Antibody Fv design against a Youngiibacter DUF5655 domain-containing protein

An arginine flanked by aspartates, on a short helix, is the most distinctive residue of this site on the DUF5655 domain-containing protein from Youngiibacter. To one side lies a helix bearing a serine and adjacent cysteines, and to the other a patch of strand and loop. The binder is an antibody Fv. All structures here are modeled, so every binding effect drawn from them is a prediction rather than a measurement.

Target sequence: MDMLSADSLHRFFRADEGRVSLFCCIREAIGAFGDSNEQMGKSQISFGTRRKFAWVWMPVHTGKGRPEGCLVLTLSLRRKADSLRIAEAVEPYPGRWTTHIIISDARDIDDEVRGLIEEAYLLSK

Starting design: VH: EVKLLESGGGLVQPGGSQKLSCAASGFTKYSVYESWVRQAPGKGLEWIGEIFIFAKIKNYTPSLKDKFIISRDNAKNTLYLQMSKVRSEDTALYYCARFQSSYDYYWGQGTTLTVSS VL: DIVMTQAAFSNPVTLGTSASISCRSSKSVVKNYGNTRFYWYLQKPGQSPQLLIYQISNRASGVPDRFSSSGSGTDFTLRISRVEAEDVGVYYCAQYLNKHLTFGGGTKLEIK

Numbering is sequential along each chain. Binder residues are marked VH or VL, and unmarked residues belong to the target. The arginine is Arg107, which at the start forms a salt bridge with VH Glu50 and meets several aromatic side chains, while VL Arg37 pairs with the neighboring Asp105 and Asp108. Each trial edits the template, meaning the best design so far.

Trial 1. With leucine in place of VH Phe54 and phenylalanine in place of VL Leu101, the modeled interface is plausibly more stable. Neither new side chain makes steady contact, and VH Phe54's packing against Glu28 is gone. The pose shifts, however: VH Phe52 leaves Arg107 for Ser21 and Cys25, and VH Ser31 hydrogen-bonds to Glu28. The benefit may come from this reseating, though neither edit can be credited alone. Both enter the template.

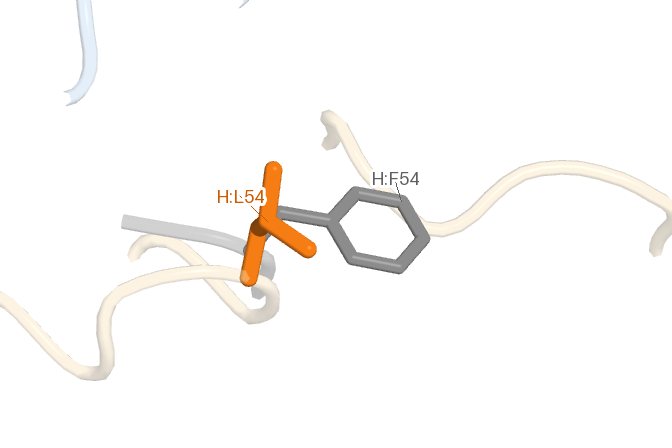
Leucine in place of VH Phe54, with the old binder laid onto the new pose and no target residue near enough to draw; close-ups show old side chains in gray, new ones in orange and target residues in blue. Only one of the repeated predictions is pictured each time, with dashes for its possible hydrogen bonds; the text follows the consensus of the predictions, so the two can differ.

Trial 2. As far as predicted binding goes, serine in place of VH Phe52, leucine in place of VL Val30 and valine in place of VL Ile56 are together highly detrimental. The VH Phe52 ring covers Ser21, Cys25 and Ala106, whereas serine only grazes Ser21. Neither VL position makes steady contact before or after, so lost nonpolar packing in CDR-H2 is the likeliest cause. The template stays.

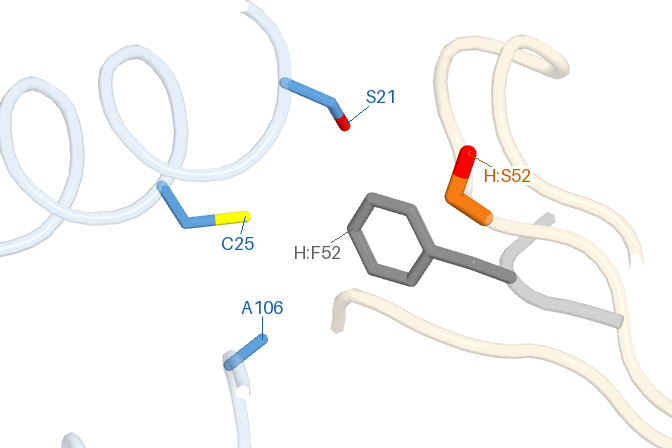
Serine in place of VH Phe52, with target Ser21, Cys25 and Ala106.

Trial 3. For the variant with tyrosine in place of VH Ser31 and histidine in place of both VH Ile57 and VL Lys31, predicted affinity seems lower than the template's. VH Tyr31 trades a hydrogen bond to Glu28 for packing on Cys24 and Glu28, and VH position 57 remains peripheral. VL Lys31's hydrogen bond to Ser104 and salt bridge with Asp108 disappear, probably because histidine is shorter and mostly uncharged. The edits are dropped.

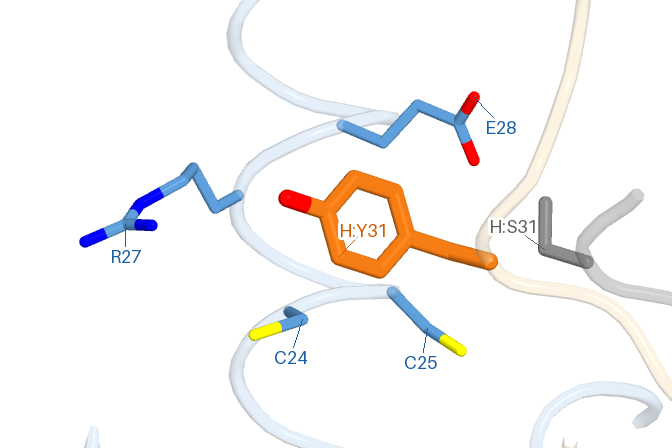
Tyrosine in place of VH Ser31, with target Cys24, Cys25, Arg27 and Glu28.

Trial 4. Grafting tyrosine in place of VH Phe99, aspartate in place of VL Gly34 and tyrosine in place of VL Arg37 onto the template greatly loosens its predicted grip. The variant cannot be placed reliably, so its contacts are unknown. In the template, VH Phe99 rests on Arg107, VL Gly34 skims Leu84 and Arg85, and VL Arg37 pairs with Asp105 and Asp108. Removing a positive charge and adding a negative one near these aspartates could be the problem. Nothing is kept.

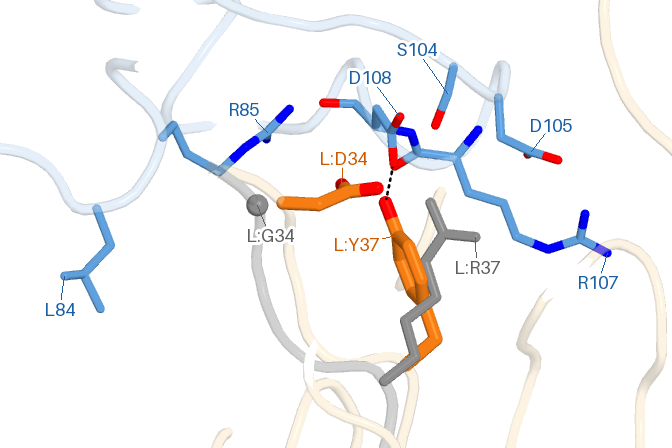
Tyrosine in place of VL Arg37 and aspartate in place of VL Gly34, with target Leu84, Arg85, Asp105, Arg107 and Asp108.

Trial 5. Judged against the template, arginine in place of VH Tyr105, glutamine in place of VL Asn32 and histidine in place of VL Tyr33 confer greatly diminished predicted binding. VL His33 preserves the packing on Gly65, Ala87 and Ile102, and VL Gln32 settles against Gly65. The clearer loss is VH Tyr105's hydrogen bond to Arg107. Its replacement finds no steady partner and carries the same charge as Arg107, which may add to the cost. The template is unchanged.

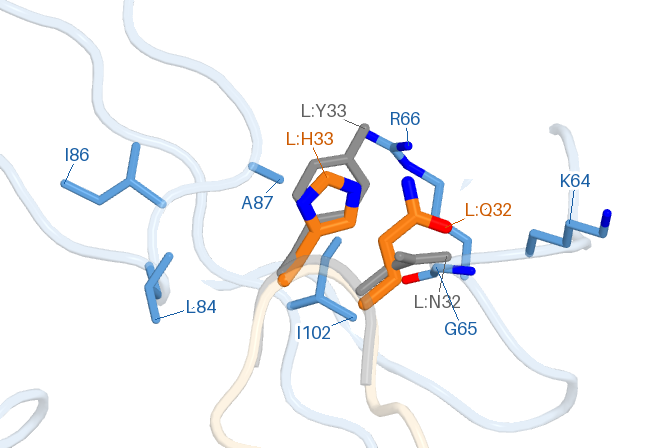
Histidine in place of VL Tyr33 and glutamine in place of VL Asn32, with target Lys64, Gly65, Ala87 and Ile102.

Trial 6. Summary for glycine in place of VH Tyr33 and asparagine in place of VL Tyr33: a predicted setback. Glycine has no side chain to continue the packing on Ala106 and Arg107. VL Asn33 hydrogen-bonds to Asp108 and the Ile102 backbone but gives up Gly65 and Ala87. The pose moves, and VH Phe52 leaves Ser21 and Cys25. The new polar contacts apparently do not repay the loss of the rings, and both edits are discarded.

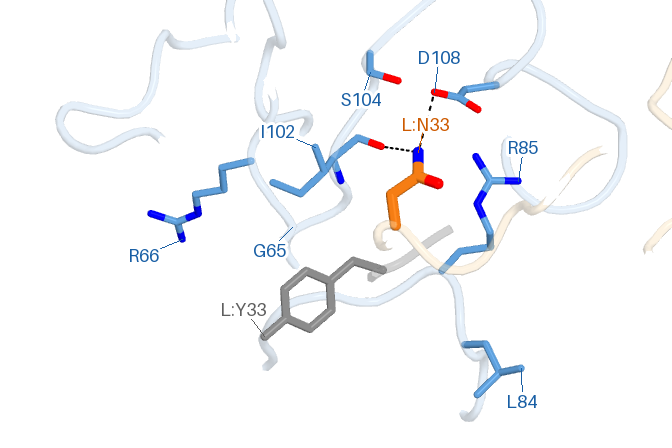
Asparagine in place of VL Tyr33, with target Gly65, Ile102, Ser104 and Asp108.

Trial 7. With threonine in place of VH Ile57, phenylalanine in place of VH Tyr105 and threonine in place of VL Arg37, the modeled interface is plausibly far less stable. VH position 57 still makes only glancing contact. VH Phe105 lacks the hydroxyl that bonds to Arg107, and VL Thr37 lies against Arg107 without the salt bridges to Asp105 and Asp108. Removing the like charge beside Arg107 seemingly cannot offset these losses. The template stands.

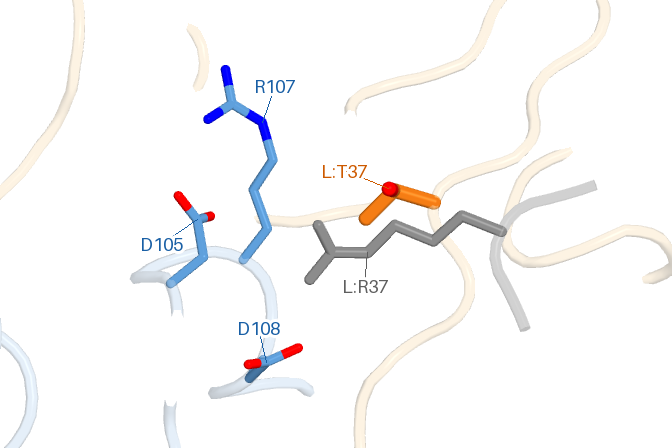
Threonine in place of VL Arg37, with target Asp105, Arg107 and Asp108.

Trial 8. For predicted binding, isoleucine in place of VH Phe52, aspartate in place of VH Phe99 and arginine in place of VL Tyr33 are strongly detrimental as a set. In a shifted pose, VH Ile52 holds Ala106 but loses Ser21 and Cys25. VH Asp99 forms no salt bridge to replace the ring's packing on Arg107. VL Arg33 lies on Arg85 and Ala87, abandoning Gly65 and Ile102. Each edit removes an aromatic surface, so any could contribute. None is kept.

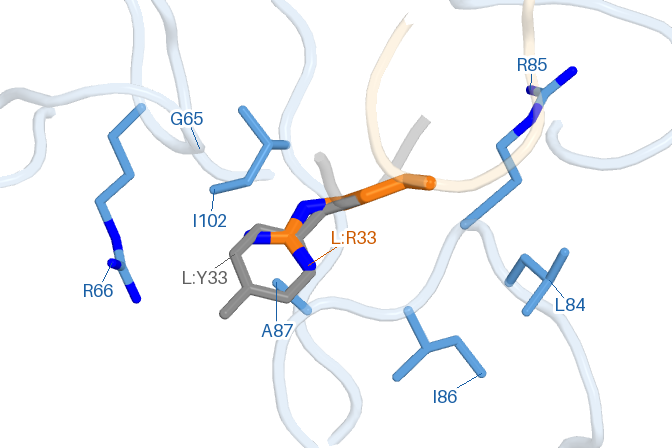
Arginine in place of VL Tyr33, with target Gly65, Arg85, Ala87 and Ile102.

Trial 9. With threonine in place of VH Ala55, tyrosine in place of VH Phe99 and leucine in place of VL Gly34, predicted affinity appears higher than the template's. Where alanine only brushes Ser21, VH Thr55 packs and hydrogen-bonds. VL Leu34 reaches Ile102, Ser104 and Asp108, filling space that glycine leaves open. These additions probably explain the gain. VH Tyr99 keeps the packing on Arg107, which suggests that the VL edits caused the loss in trial 4. All three edits join the template.

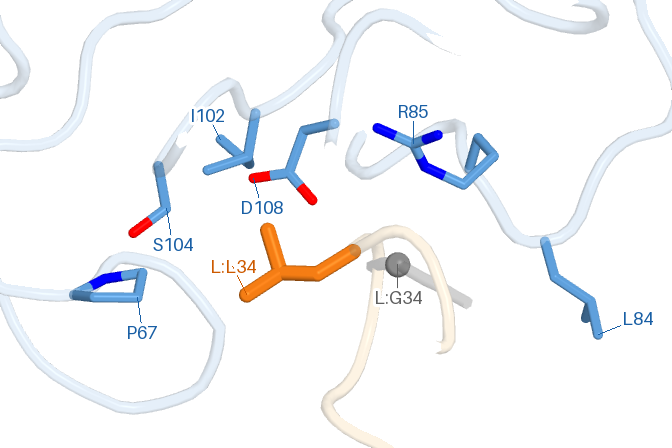
Leucine in place of VL Gly34, with target Leu84, Arg85, Ile102, Ser104 and Asp108.

Trial 10. Adding isoleucine in place of VH Thr55, phenylalanine in place of VH Ser101 and lysine in place of VH Ser102 loosens the template's predicted grip. In CDR-H3, weak serine contacts give way to VH Phe101 packing on Arg114 and a backbone hydrogen bond from VH Lys102 to Asp111. But the pose shifts, and VH Ile55, lacking a hydroxyl, moves to Cys24, Cys25 and Glu28. VH Phe52 also leaves Ser21, and losing that anchor may outweigh the additions. The edits are set aside.

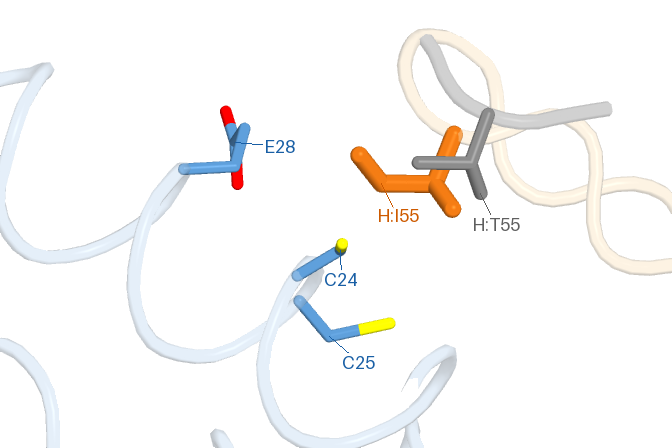
Isoleucine in place of VH Thr55, with the old binder laid onto the new pose and target Cys24, Cys25 and Glu28 drawn.

Trial 11. Relative to the template, alanine in place of both VH Ile57 and VH Ser101, with phenylalanine in place of VL Tyr33, confers diminished predicted binding. VL Phe33 retains the tyrosine's packing and its backbone hydrogen bond to Arg85. The alanines lose VH Ile57's packing on Glu17 and VH Ser101's faint contact with Arg114, and VH Lys29 leaves Glu28. These VH losses are the more likely cause. The template remains.

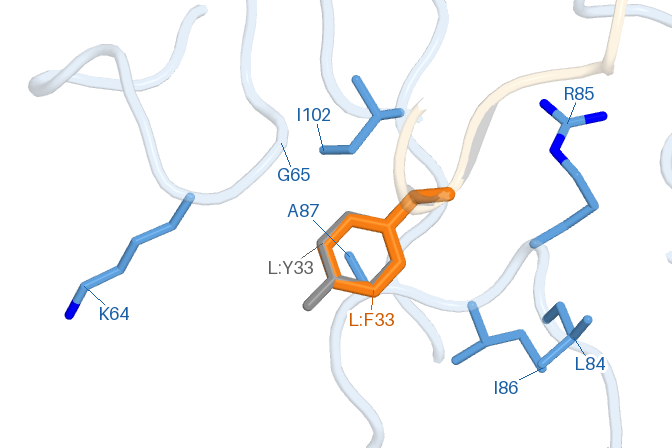
Phenylalanine in place of VL Tyr33, with target Gly65, Arg85, Ile86, Ala87 and Ile102.

Trial 12. Summary for isoleucine in place of VH Tyr33, proline in place of VH Ser102 and glycine in place of VL Leu34: a large predicted setback. No dependable pose emerges, so explanations are tentative. The edits remove the ring on Ala106 and the leucine on Ile102, Ser104 and Asp108, while proline may constrain CDR-H3 near Asp111. Earlier templates bind with VL Gly34 in the models, so that reversal alone is an unlikely explanation. Nothing carries forward.

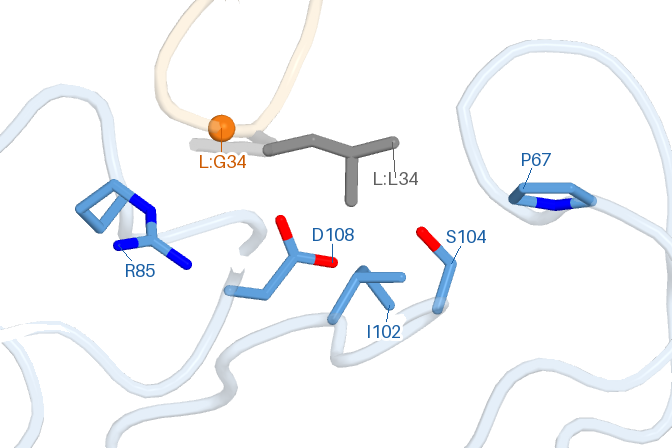
Glycine in place of VL Leu34, with target Ile102, Ser104 and Asp108.

Trial 13. With isoleucine in place of each of VH Leu54, VH Thr55 and VL Tyr96, the modeled interface is plausibly much less stable. The variant's placement is too uncertain to read contacts from. The replaced residues pack on Cys24, hydrogen-bond to Ser21 and pack on Arg107, respectively. Isoleucine offers neither a hydroxyl nor a flat ring, so both the serine and the arginine may lose a partner. The template is retained.

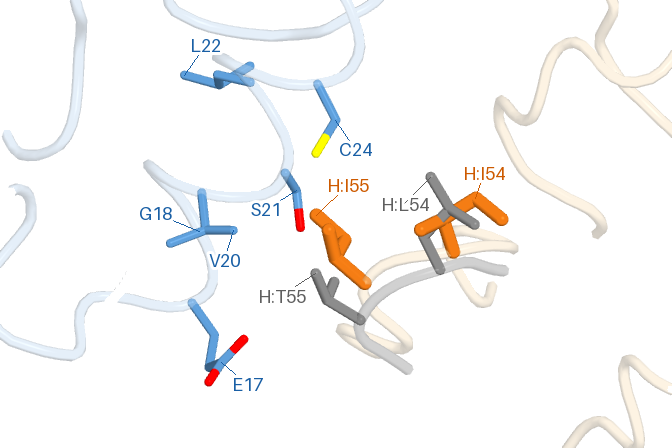
Isoleucine in place of VH Thr55 and VH Leu54, with the variant laid onto the earlier design's pose and target Glu17, Gly18, Ser21 and Cys24 drawn.

Trial 14. Where predicted binding is concerned, lysine in place of VL Asn35 together with glutamine in place of VL Tyr96 is detrimental. VL Lys35 gives up asparagine's hydrogen bonds and packing at Arg107 and Asp108, instead forming salt bridges with Asp110 and Glu112. VL Gln96 replaces ring packing on Arg107 with a hydrogen bond, and VH Phe52 loses Ser21. The new polar pairs may be worth less than the packing they displace. Both edits are dropped.

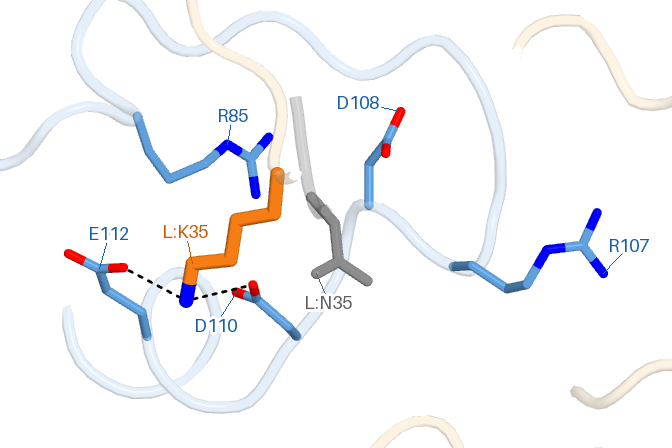
Lysine in place of VL Asn35, with target Arg85, Arg107, Asp108, Asp110 and Glu112.

Trial 15. Given serine in place of VH Tyr30, tyrosine in place of VH Ile57 and proline in place of VL Asn35, the variant's predicted affinity seems higher than the template's. VH Ser30 surrenders only a marginal contact with Glu28. VH Tyr57 extends the packing from Glu17 to Gly18, where the absence of a side chain leaves room for a ring. VL Pro35 loses asparagine's hydrogen bonds but packs on Arg85 and Asp108, and may stiffen CDR-L1. The contributions cannot be separated, and all three edits are kept.

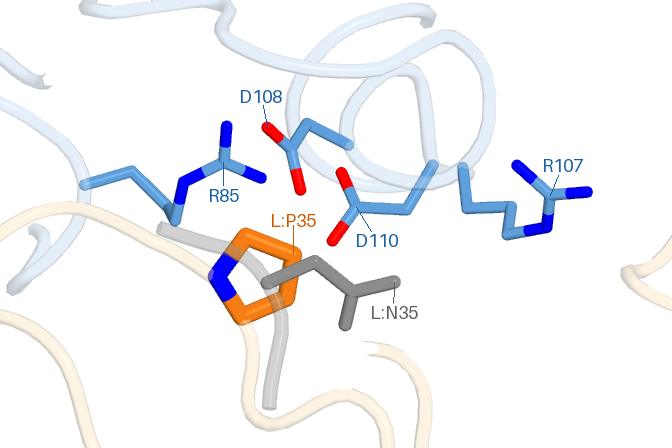
Proline in place of VL Asn35, with target Arg85, Arg107, Asp108 and Asp110.

The best design overall combines the edits of trials 1, 9 and 15. It is predicted to bind far better than the starting design, and its interface is modeled with confidence.

Final design: VH: EVKLLESGGGLVQPGGSQKLSCAASGFTKSSVYESWVRQAPGKGLEWIGEIFILTKYKNYTPSLKDKFIISRDNAKNTLYLQMSKVRSEDTALYYCARYQSSYDYYWGQGTTLTVSS VL: DIVMTQAAFSNPVTLGTSASISCRSSKSVVKNYLPTRFYWYLQKPGQSPQLLIYQISNRASGVPDRFSSSGSGTDFTLRISRVEAEDVGVYYCAQYLNKHFTFGGGTKLEIK

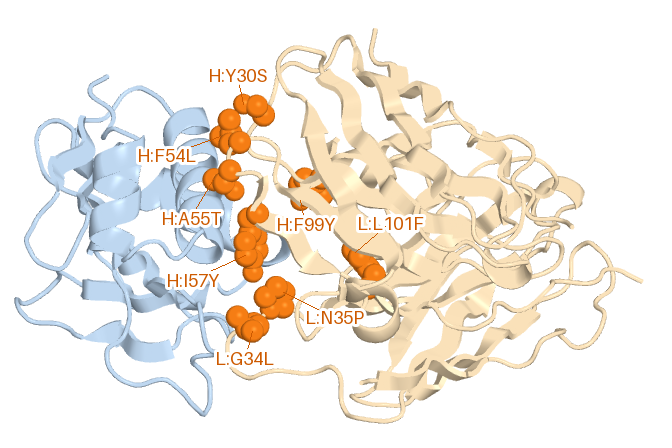
The whole final complex, with the target in pale blue, the binder in pale orange and side chains that differ from the start as orange spheres.

The predictions favor enclosing Arg107 with an acid at VH Glu50, a hydroxyl-bearing ring at VH Tyr105, and aromatic packing from VL Tyr96 and VL Phe101. Beside it, they favor a long basic side chain, VL Arg37, for Asp105 and Asp108. The helix from Glu17 to Cys25 suits rings at VH Phe52 and VH Tyr57, leucine at VH position 54, and a small hydrogen-bonding partner for Ser21 at VH Thr55. The patch around Ala87 and Ile102 suits a ring at VL Tyr33 and nonpolar bulk at VL Leu34, with compact VL Pro35 alongside.

Because every trial combines edits, these preferences remain inferences. The predictions argue against removing the rings at VH positions 33 and 52 or VL position 96, neutralizing VL Arg37, and stripping the hydroxyl from VH Thr55 or VH Tyr105. They also discourage trading established packing for new hydrogen bonds or salt bridges.